# Mutations in a nanobody designed against the head-to-tail adaptor

Target, the head-to-tail adaptor: MINDTDKAVTLEFPDAETAYAGAPSVIGEIGWVAEQAALRPIGVQLGREFWLRKAAVLDRIALNEVAEYSAEVAEDAVQAAASAALRLIEFDEQNHNDSGRSGPGSLRFWDPIVGAGRRAYVRQQYLSWSLSQGS

Starting nanobody (numbered sequentially along the chain): QVKLEESGGGLVQAGGSLRLSCAASGRSGFSYLVGWFRQTPGKERELVAAISNRRGSTHYADSVKGRFTISRDNAKSTVYLQMNSLKPEDTAVYYCAAMYGITFDNYWGPGTQVTVSS

Co-folded model of the target and the binder:
């Protein structure tokens, strides 16, 4: 019973290594994000995949900077990752309307956790999305 | 809207050096990553270097590591790409772009041509 609960929590809160195991290179993802934003026709809005992959690559950059550099250097990257995560959450709220849901599959669950919880949402959503691409 | 202007391109012999500048004007906001891209005719645009805010955390494509250095002067709102040991395959139009922000200020301008003669 505890093992089943722990397994369910692990799948709903993947660590970054699990979430990004199949992700393309960081520099490739930076390039893709920039091209999508810059090359879109006037009036065409960016879709969920853009917001998700942008939030994911910024989360990966922040994790790398925390691991490899001083906390002062990583601060800007962490702020950027948290801001991108919030943008994805806002996109999903605007396009999903799930205000009645609760628990880790719900946008409302992530909203009060702020900062770190926002990036955890990105990891969960990226893993879910990437598995659906590989089906 | 932020306007990014590239400059510093030109004709240079193989083994030579150039420094490109990317100056921001207008609303410059918090741009956490600025990148240099290049494009040759008939090929897709390629990111060659990116720099994060302030402290200069950097990312490079393998094809330019050790030869190109990206740097940032926040007082001038300018990002530089120092290109050393240039090769003919570095010939391209070079563009800069801000890689992150809530309000997507990633314009592609006309870029700056770099031509490396053999």
């Amino acid at each position: 019973m505890i093992n089943d609960t722990d397994k369910a929590v692990t799948l709903e809160f993947p660590d970054a290594e699990t979430a990004y195991a199949g992700a393309p290179s960081v520099i490739g993802e930076i390039g893709w994000v920039a091209e999508q934003a810059a090359l879109r026709p006037i009036g065409v809005q960016l879709g969920r995949e853009f917001w998700l992959r942008k939030a994911a690559v910024l989360d990966r950059i922040a994790l790398n900077e925390v691991a490899e550099y001083s906390a002062e250097v990583a601060e800007d990257a962490v702020q950027a990752a948290a801001s991108a995560a919030l943008r994805l959450i806002e996109f999903d709220e605007q396009n999903h309307n799930d205000s009645g849901r609760s628990g880790p599959g719900s946008l409302r669950f992530w909203d009060p956790i702020v900062g770190a919880g926002r990036r955890a949402y990105v990891r969960q959503q990226y893993l879910s999305w990437s598995l659906s691409q590989g089906s | 809207q932020v306007k990014l202007e590239e400059s510093g391109g030109g004709l240079v012999q193989a083994g030579g050096s150039l420094r490109l500048s990317c100056a921001a004007s207008g609303r410059s906001g918090f741009s956490y990553l600025v990148g240099w891209f290049r494009q040759t005719p008939g090929k897709e645009r390629e990111l060659v270097a990116a720099i994060s805010n302030r402290r200069g955390s950097t990312h490079y494509a393998d094809s330019v590591k050790g030869r190109f250095t990206i740097s940032r002067d926040n007082a001038k709102s300018t990002v530089y790409l120092q290109m050393n040991s240039l090769k003919p395959e570095d010939t391209a139009v070079y563009y800069c772009a801000a890689m992150y922000g809530i309000t997507f200020d990633n314009y592609w301008g006309p870029g700056t041509q770099v031509t490396v003669s053999s």

All structures and binding effects described here were predicted by computation, not measured.

Trial 1. R54K ranked better than the starting design and was kept. At this CDR2 position, lysine, like arginine, only grazed target Asp76. The gains lay elsewhere: binder Asn53 formed a hydrogen bond to target Glu65, and binder Ile102 met target Ser83 and made a backbone hydrogen bond to target Lys54. The benefit may therefore have been indirect.

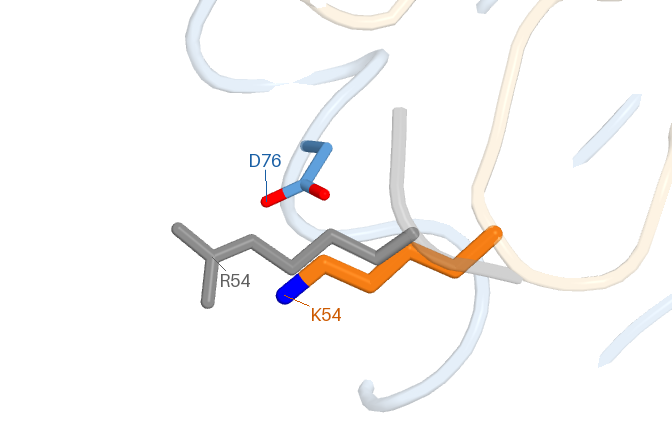
R54K beside target Asp76, with the old side chain in gray, the new one in orange and the target in blue. Throughout, dashed lines are the polar contacts of just the one model drawn; the discussion ignores those that don't recur across predictions.

Trial 2. N53H+T103Y was disfavored relative to the best design so far and was dropped. In CDR2, His53 lost the hydrogen bond that asparagine had made to target Glu65. In CDR3, Tyr103 lay against target Trp51 and Arg87, whereas threonine had only brushed target Lys54. The added aromatic contact may not have offset the losses around Glu65.

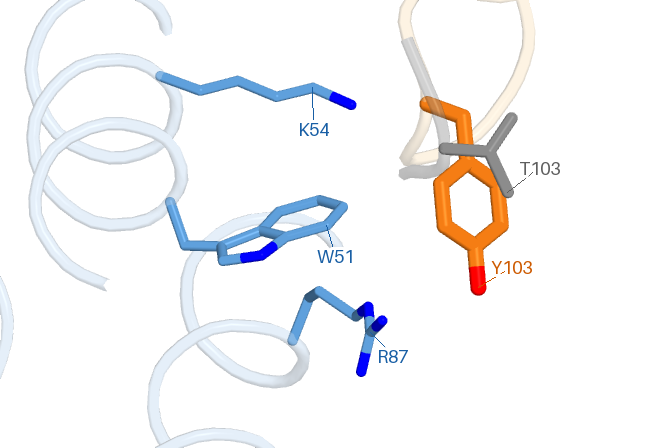
T103Y with target Trp51, Lys54 and Arg87.

Trial 3. K54R+I102Y ranked worse and was not retained. Binder Arg54 gained a salt bridge to target Glu65, while position 102 exchanged target Lys54 and Ser83 for Ile61, Asp76 and Ala77. The nanobody shifted, separating its Tyr32 from target Ala77 and Ala80, possibly because the two tyrosines competed for one surface.

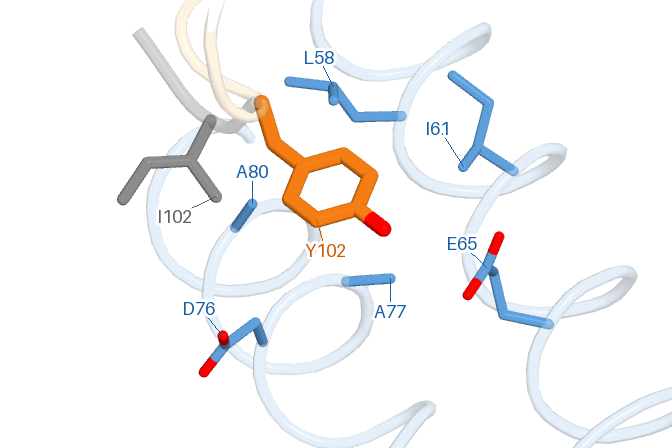
I102Y near target Ile61, Asp76 and Ala77, with the old binder laid onto the new pose.

Trial 4. R55K was predicted to be harmful and was discarded. Arg55 in CDR2 had rested against target Val73, but the lysine variant could not be placed reliably on the target. Since the charge was preserved, arginine's longer reach or flat guanidinium group may have mattered.

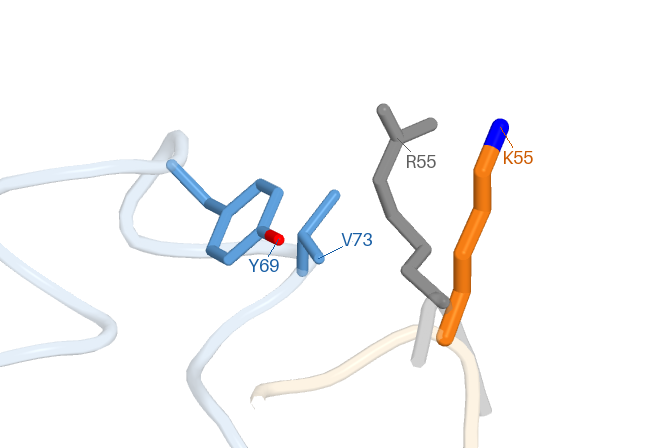
R55K with target Tyr69 and Val73.

Trial 5. Y32S+S57I+F104L ranked far worse and was rejected. Binder Tyr32 in CDR1 had covered target Asp76, Ala77 and Ala80, Ser57 in CDR2 had hydrogen-bonded to target Glu65, and Phe104 in CDR3 had contacted target Phe50. Without the two rings and the Ser57 hydroxyl, no dependable binding mode emerged, and the individual effects could not be separated.

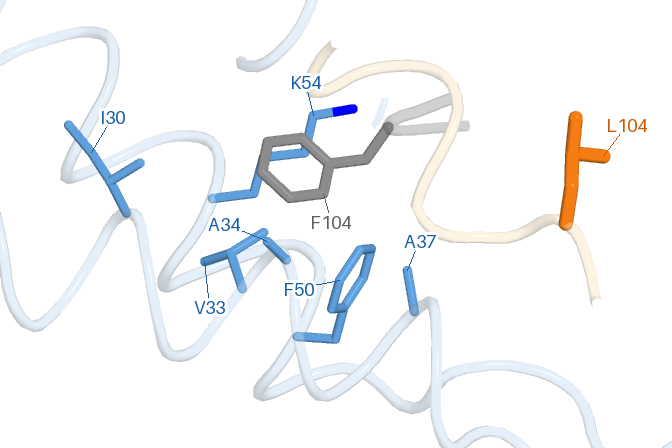
F104L near target Phe50 and Lys54, with the variant laid onto the earlier pose.

Trial 6. N106Y was strongly disfavored by the calculation, so asparagine stayed. This CDR3 residue had made only glancing contact with target Ala34 and Ala37. A large ring may not have fitted beside that helix, although the variant's placement was too uncertain to show a clash.

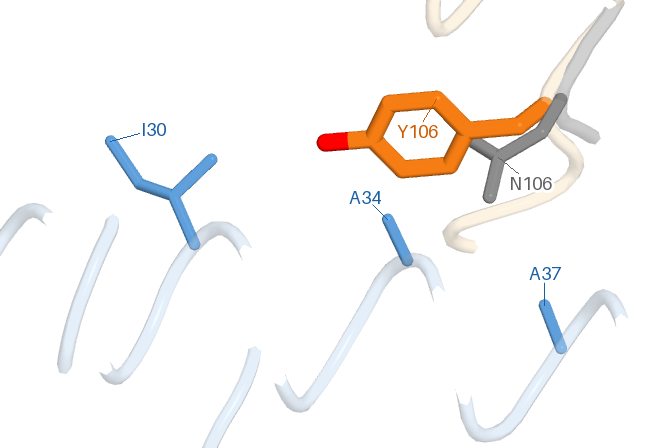
N106Y near target Ile30, Ala34 and Ala37, superimposed on the earlier pose.

Trial 7. With Y32N+S52G, the design ranked far worse, and neither mutation was kept. The pair removed the binder's ring over target Ala77 and Ala80 and the CDR2 hydroxyl through which Ser52 bonded to target Glu65. Either loss could explain why the modelled complex became unreliable.

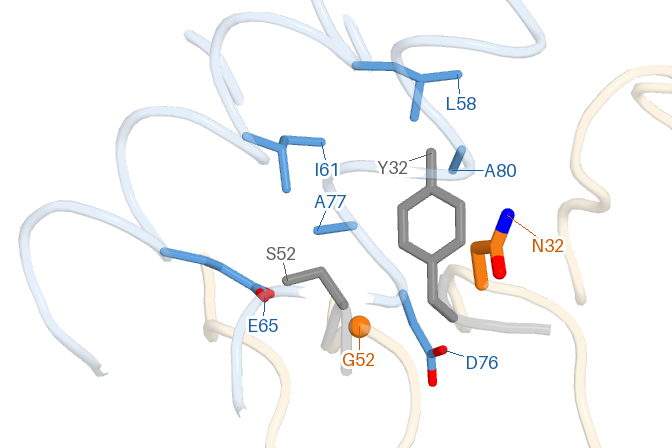
Y32N+S52G with target Glu65, Asp76, Ala77 and Ala80.

Trial 8. Y32I+I102V was predicted to be very harmful and was set aside. Binder Tyr32 and Ile102 had contacted the target stretch from Asp76 to Ser83, and the variant had no well-defined position. Both replacements were hydrophobic but smaller, which suggested that size or shape mattered at one or both sites.

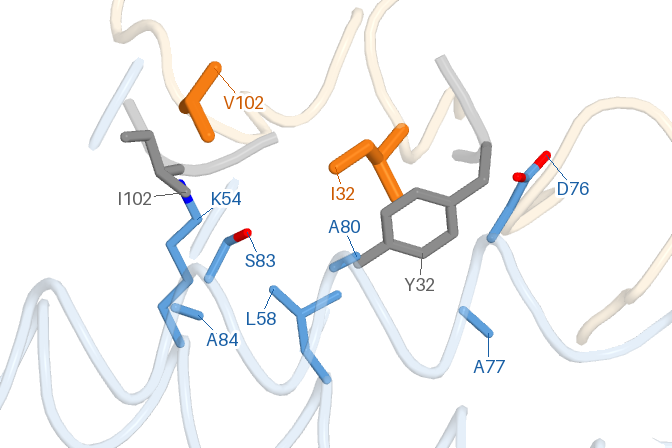
Y32I+I102V with target Lys54, Asp76, Ala77, Ala80 and Ser83.

Trial 9. M99F+Y100N was favored and became the best design so far. In CDR3, methionine had contacted target Ile30 and Ala34, whereas Phe99 retained only Ala34. Asn100 gave up tyrosine's faint contact with target Lys54, and the backbones of binder Gly101 and Ile102 lost their hydrogen bonds to that lysine. These contacts did not explain the improvement.

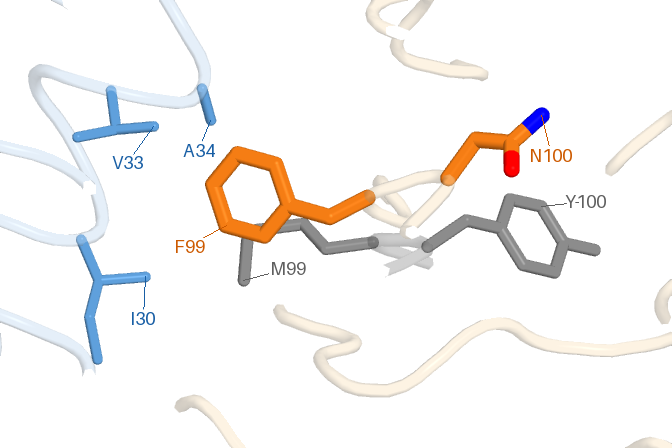
M99F+Y100N with target Ile30, Val33 and Ala34.

Trial 10. A50Y+R55N ranked far worse than the new best and was dropped. In CDR2, Tyr50 pressed against target Ile27 and Ile30, which alanine had scarcely reached, and position 55 moved from target Val73 to Tyr69. Meanwhile, binder Tyr32 lost target Leu58 and Ala80, and framework Leu47 lost target Gly31. The added bulk may have displaced these contacts, and trial 4 suggested that removing Arg55 carried its own cost.

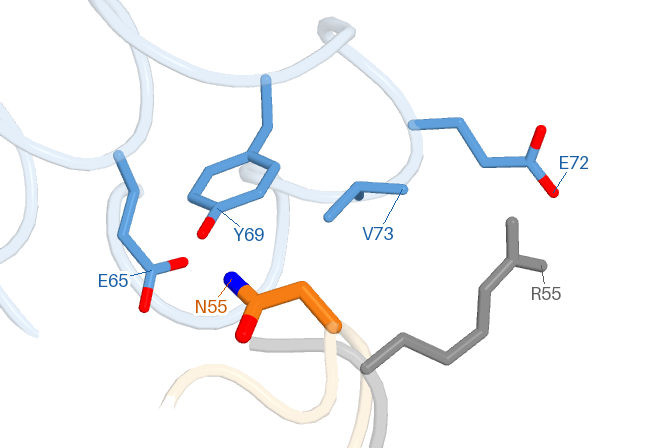
R55N with target Glu65, Tyr69, Glu72 and Val73.

Trial 11. S57G+F99Y+F104Y was heavily disfavored and was not carried forward. Glycine removed the binder's Ser57 hydroxyl from target Glu65. The tyrosines added hydroxyls to rings that had faced nonpolar target residues, Ala34 for binder Phe99 and Leu46 and Trp51 for binder Phe104. Burying unpaired polar groups may have been costly, but there was no trustworthy pose to confirm it.

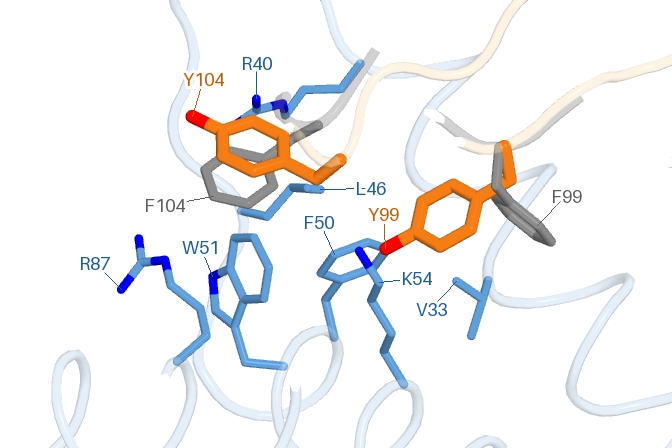
F99Y+F104Y near target Val33, Leu46, Phe50 and Trp51, superimposed on the earlier pose.

Trial 12. L33M+F99Q ranked far worse and was discarded. Leu33 in CDR1 had lightly touched target Ile30 and Ile61, and binder Phe99 had sat against target Ala34. The variant's orientation was unresolved. Polar glutamine plausibly suited this nonpolar patch poorly, though the flexible methionine may also have contributed.

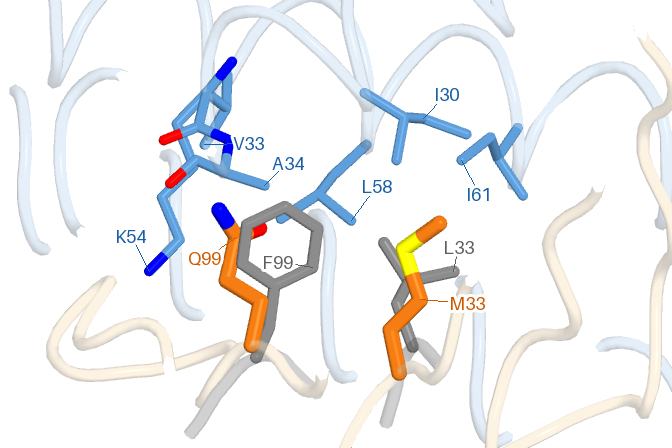
L33M+F99Q near target Ile30, Ala34 and Ile61, superimposed on the earlier pose.

Trial 13. S52T+K54R+N100W was predicted to be helpful, and all three mutations were adopted. Where asparagine had made no lasting contact, binder Trp100 reached target Ile30, Val33, Lys54, Val57 and Leu58. Binder Thr52 preserved the hydrogen bond to target Glu65, and the restored Arg54 came just within reach of target Asp76. Covering a largely hydrophobic patch with an indole ring was a plausible source of the gain, but that mutation was not tested alone.

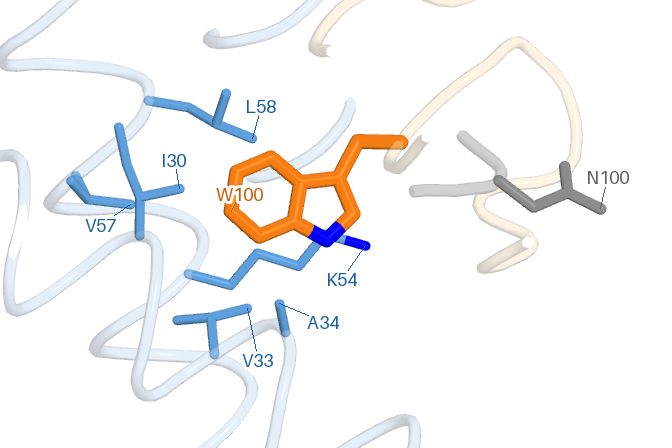
N100W with target Ile30, Val33, Ala34, Lys54, Val57 and Leu58.

Trial 14. Y32L+H59W ranked better and became the best design so far. In CDR2, Trp59 kept histidine's contacts with target Val26 and Ile27 and extended to Ile61 and Asn64. Binder Leu32 met target Asp76 and Ala77, where tyrosine had met Leu58, Ala77 and Ala80. Binder Ser57 gained a hydrogen bond to target Asn64 and binder Arg54 reached target Val73, while binder Asn106 lost its bond to the backbone of target Ala34. The larger ring may have helped by spanning two helices, although either mutation could have contributed.

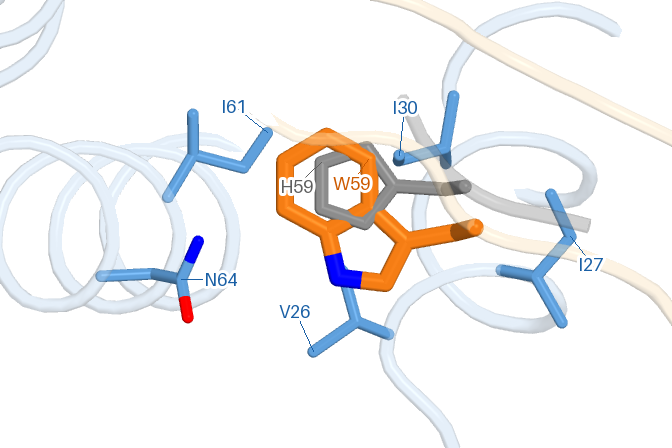
H59W with target Val26, Ile27, Ile30, Ile61 and Asn64.

Trial 15. W59L+T103D was disfavored and was not kept. Binder Leu59 only skimmed target Val26, Ile27 and Ile30, and the bond from binder Ser57 to target Asn64 disappeared. Position 103 made no stable contact before or after. This pointed to the smaller side chain at 59, without excluding an effect of the added charge.

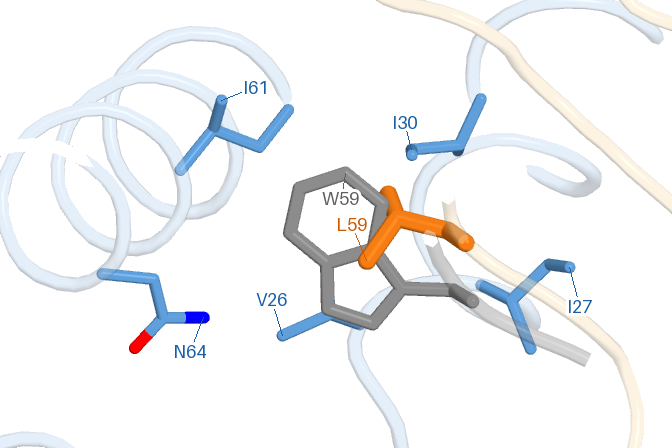
W59L with target Val26, Ile27, Ile30, Ile61 and Asn64.

Trial 16. G56A was predicted to be harmless but ranked about the same, so glycine remained. Both residues hydrogen-bonded to target Tyr69 through the CDR2 backbone, an interaction that apparently tolerated the extra methyl group.

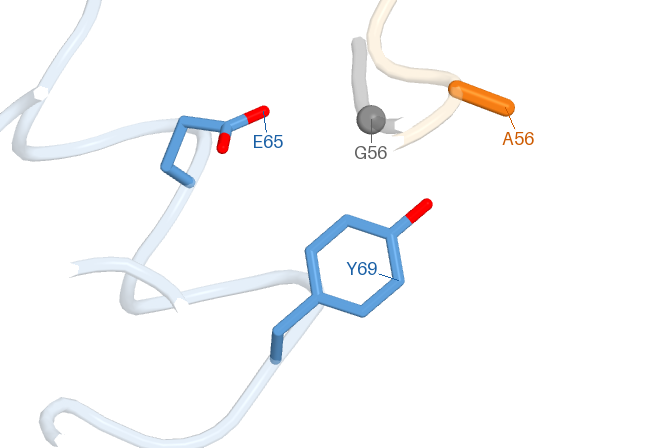
G56A with target Glu65 and Tyr69.

The best design overall came from trial 14 and ranked far better than the start, with a confidently predicted interface. Its net mutations were Y32L+S52T+H59W+M99F+Y100W.

Final nanobody: QVKLEESGGGLVQAGGSLRLSCAASGRSGFSLLVGWFRQTPGKERELVAAITNRRGSTWYADSVKGRFTISRDNAKSTVYLQMNSLKPEDTAVYYCAAFWGITFDNYWGPGTQVTVSS

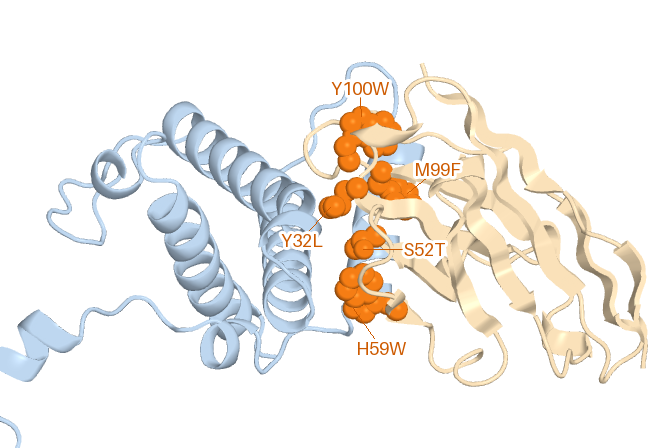
The final complex, with the target in pale blue, the binder in pale orange and side chains that differ from the start as orange spheres.

The predictions favored nonpolar coverage of the target helix running from Val26 to Ala38. Binder Leu33 and Phe99 supplied it together with framework Phe37, Leu47 and Trp108, while Trp59 bridged to target Ile61 and Asn64. Framework Arg45 added a salt bridge to target Glu35. Tryptophan at binder position 100 accompanied an improvement, although it was not among the final model's main contacts.

On the more polar side of the site, the calculation favored hydrogen-bond donors in CDR2. The small hydroxyl-bearing Thr52 and Ser57 engaged target Glu65, and binder Asn53 and Arg54 paired with target Asp76. Nearby, the preferred designs placed leucine or tyrosine at binder position 32 against target Ala77.

The clearest changes to avoid were R55K and N106Y, each disfavored on its own. Combined mutations gave less direct evidence against removing the hydroxyl at binder position 52 or 57, shrinking Trp59, adding polarity at 99, placing tyrosine at 50 or 102, and using serine, asparagine or isoleucine at 32. New contacts did not ensure a better rank, particularly when existing ones were lost.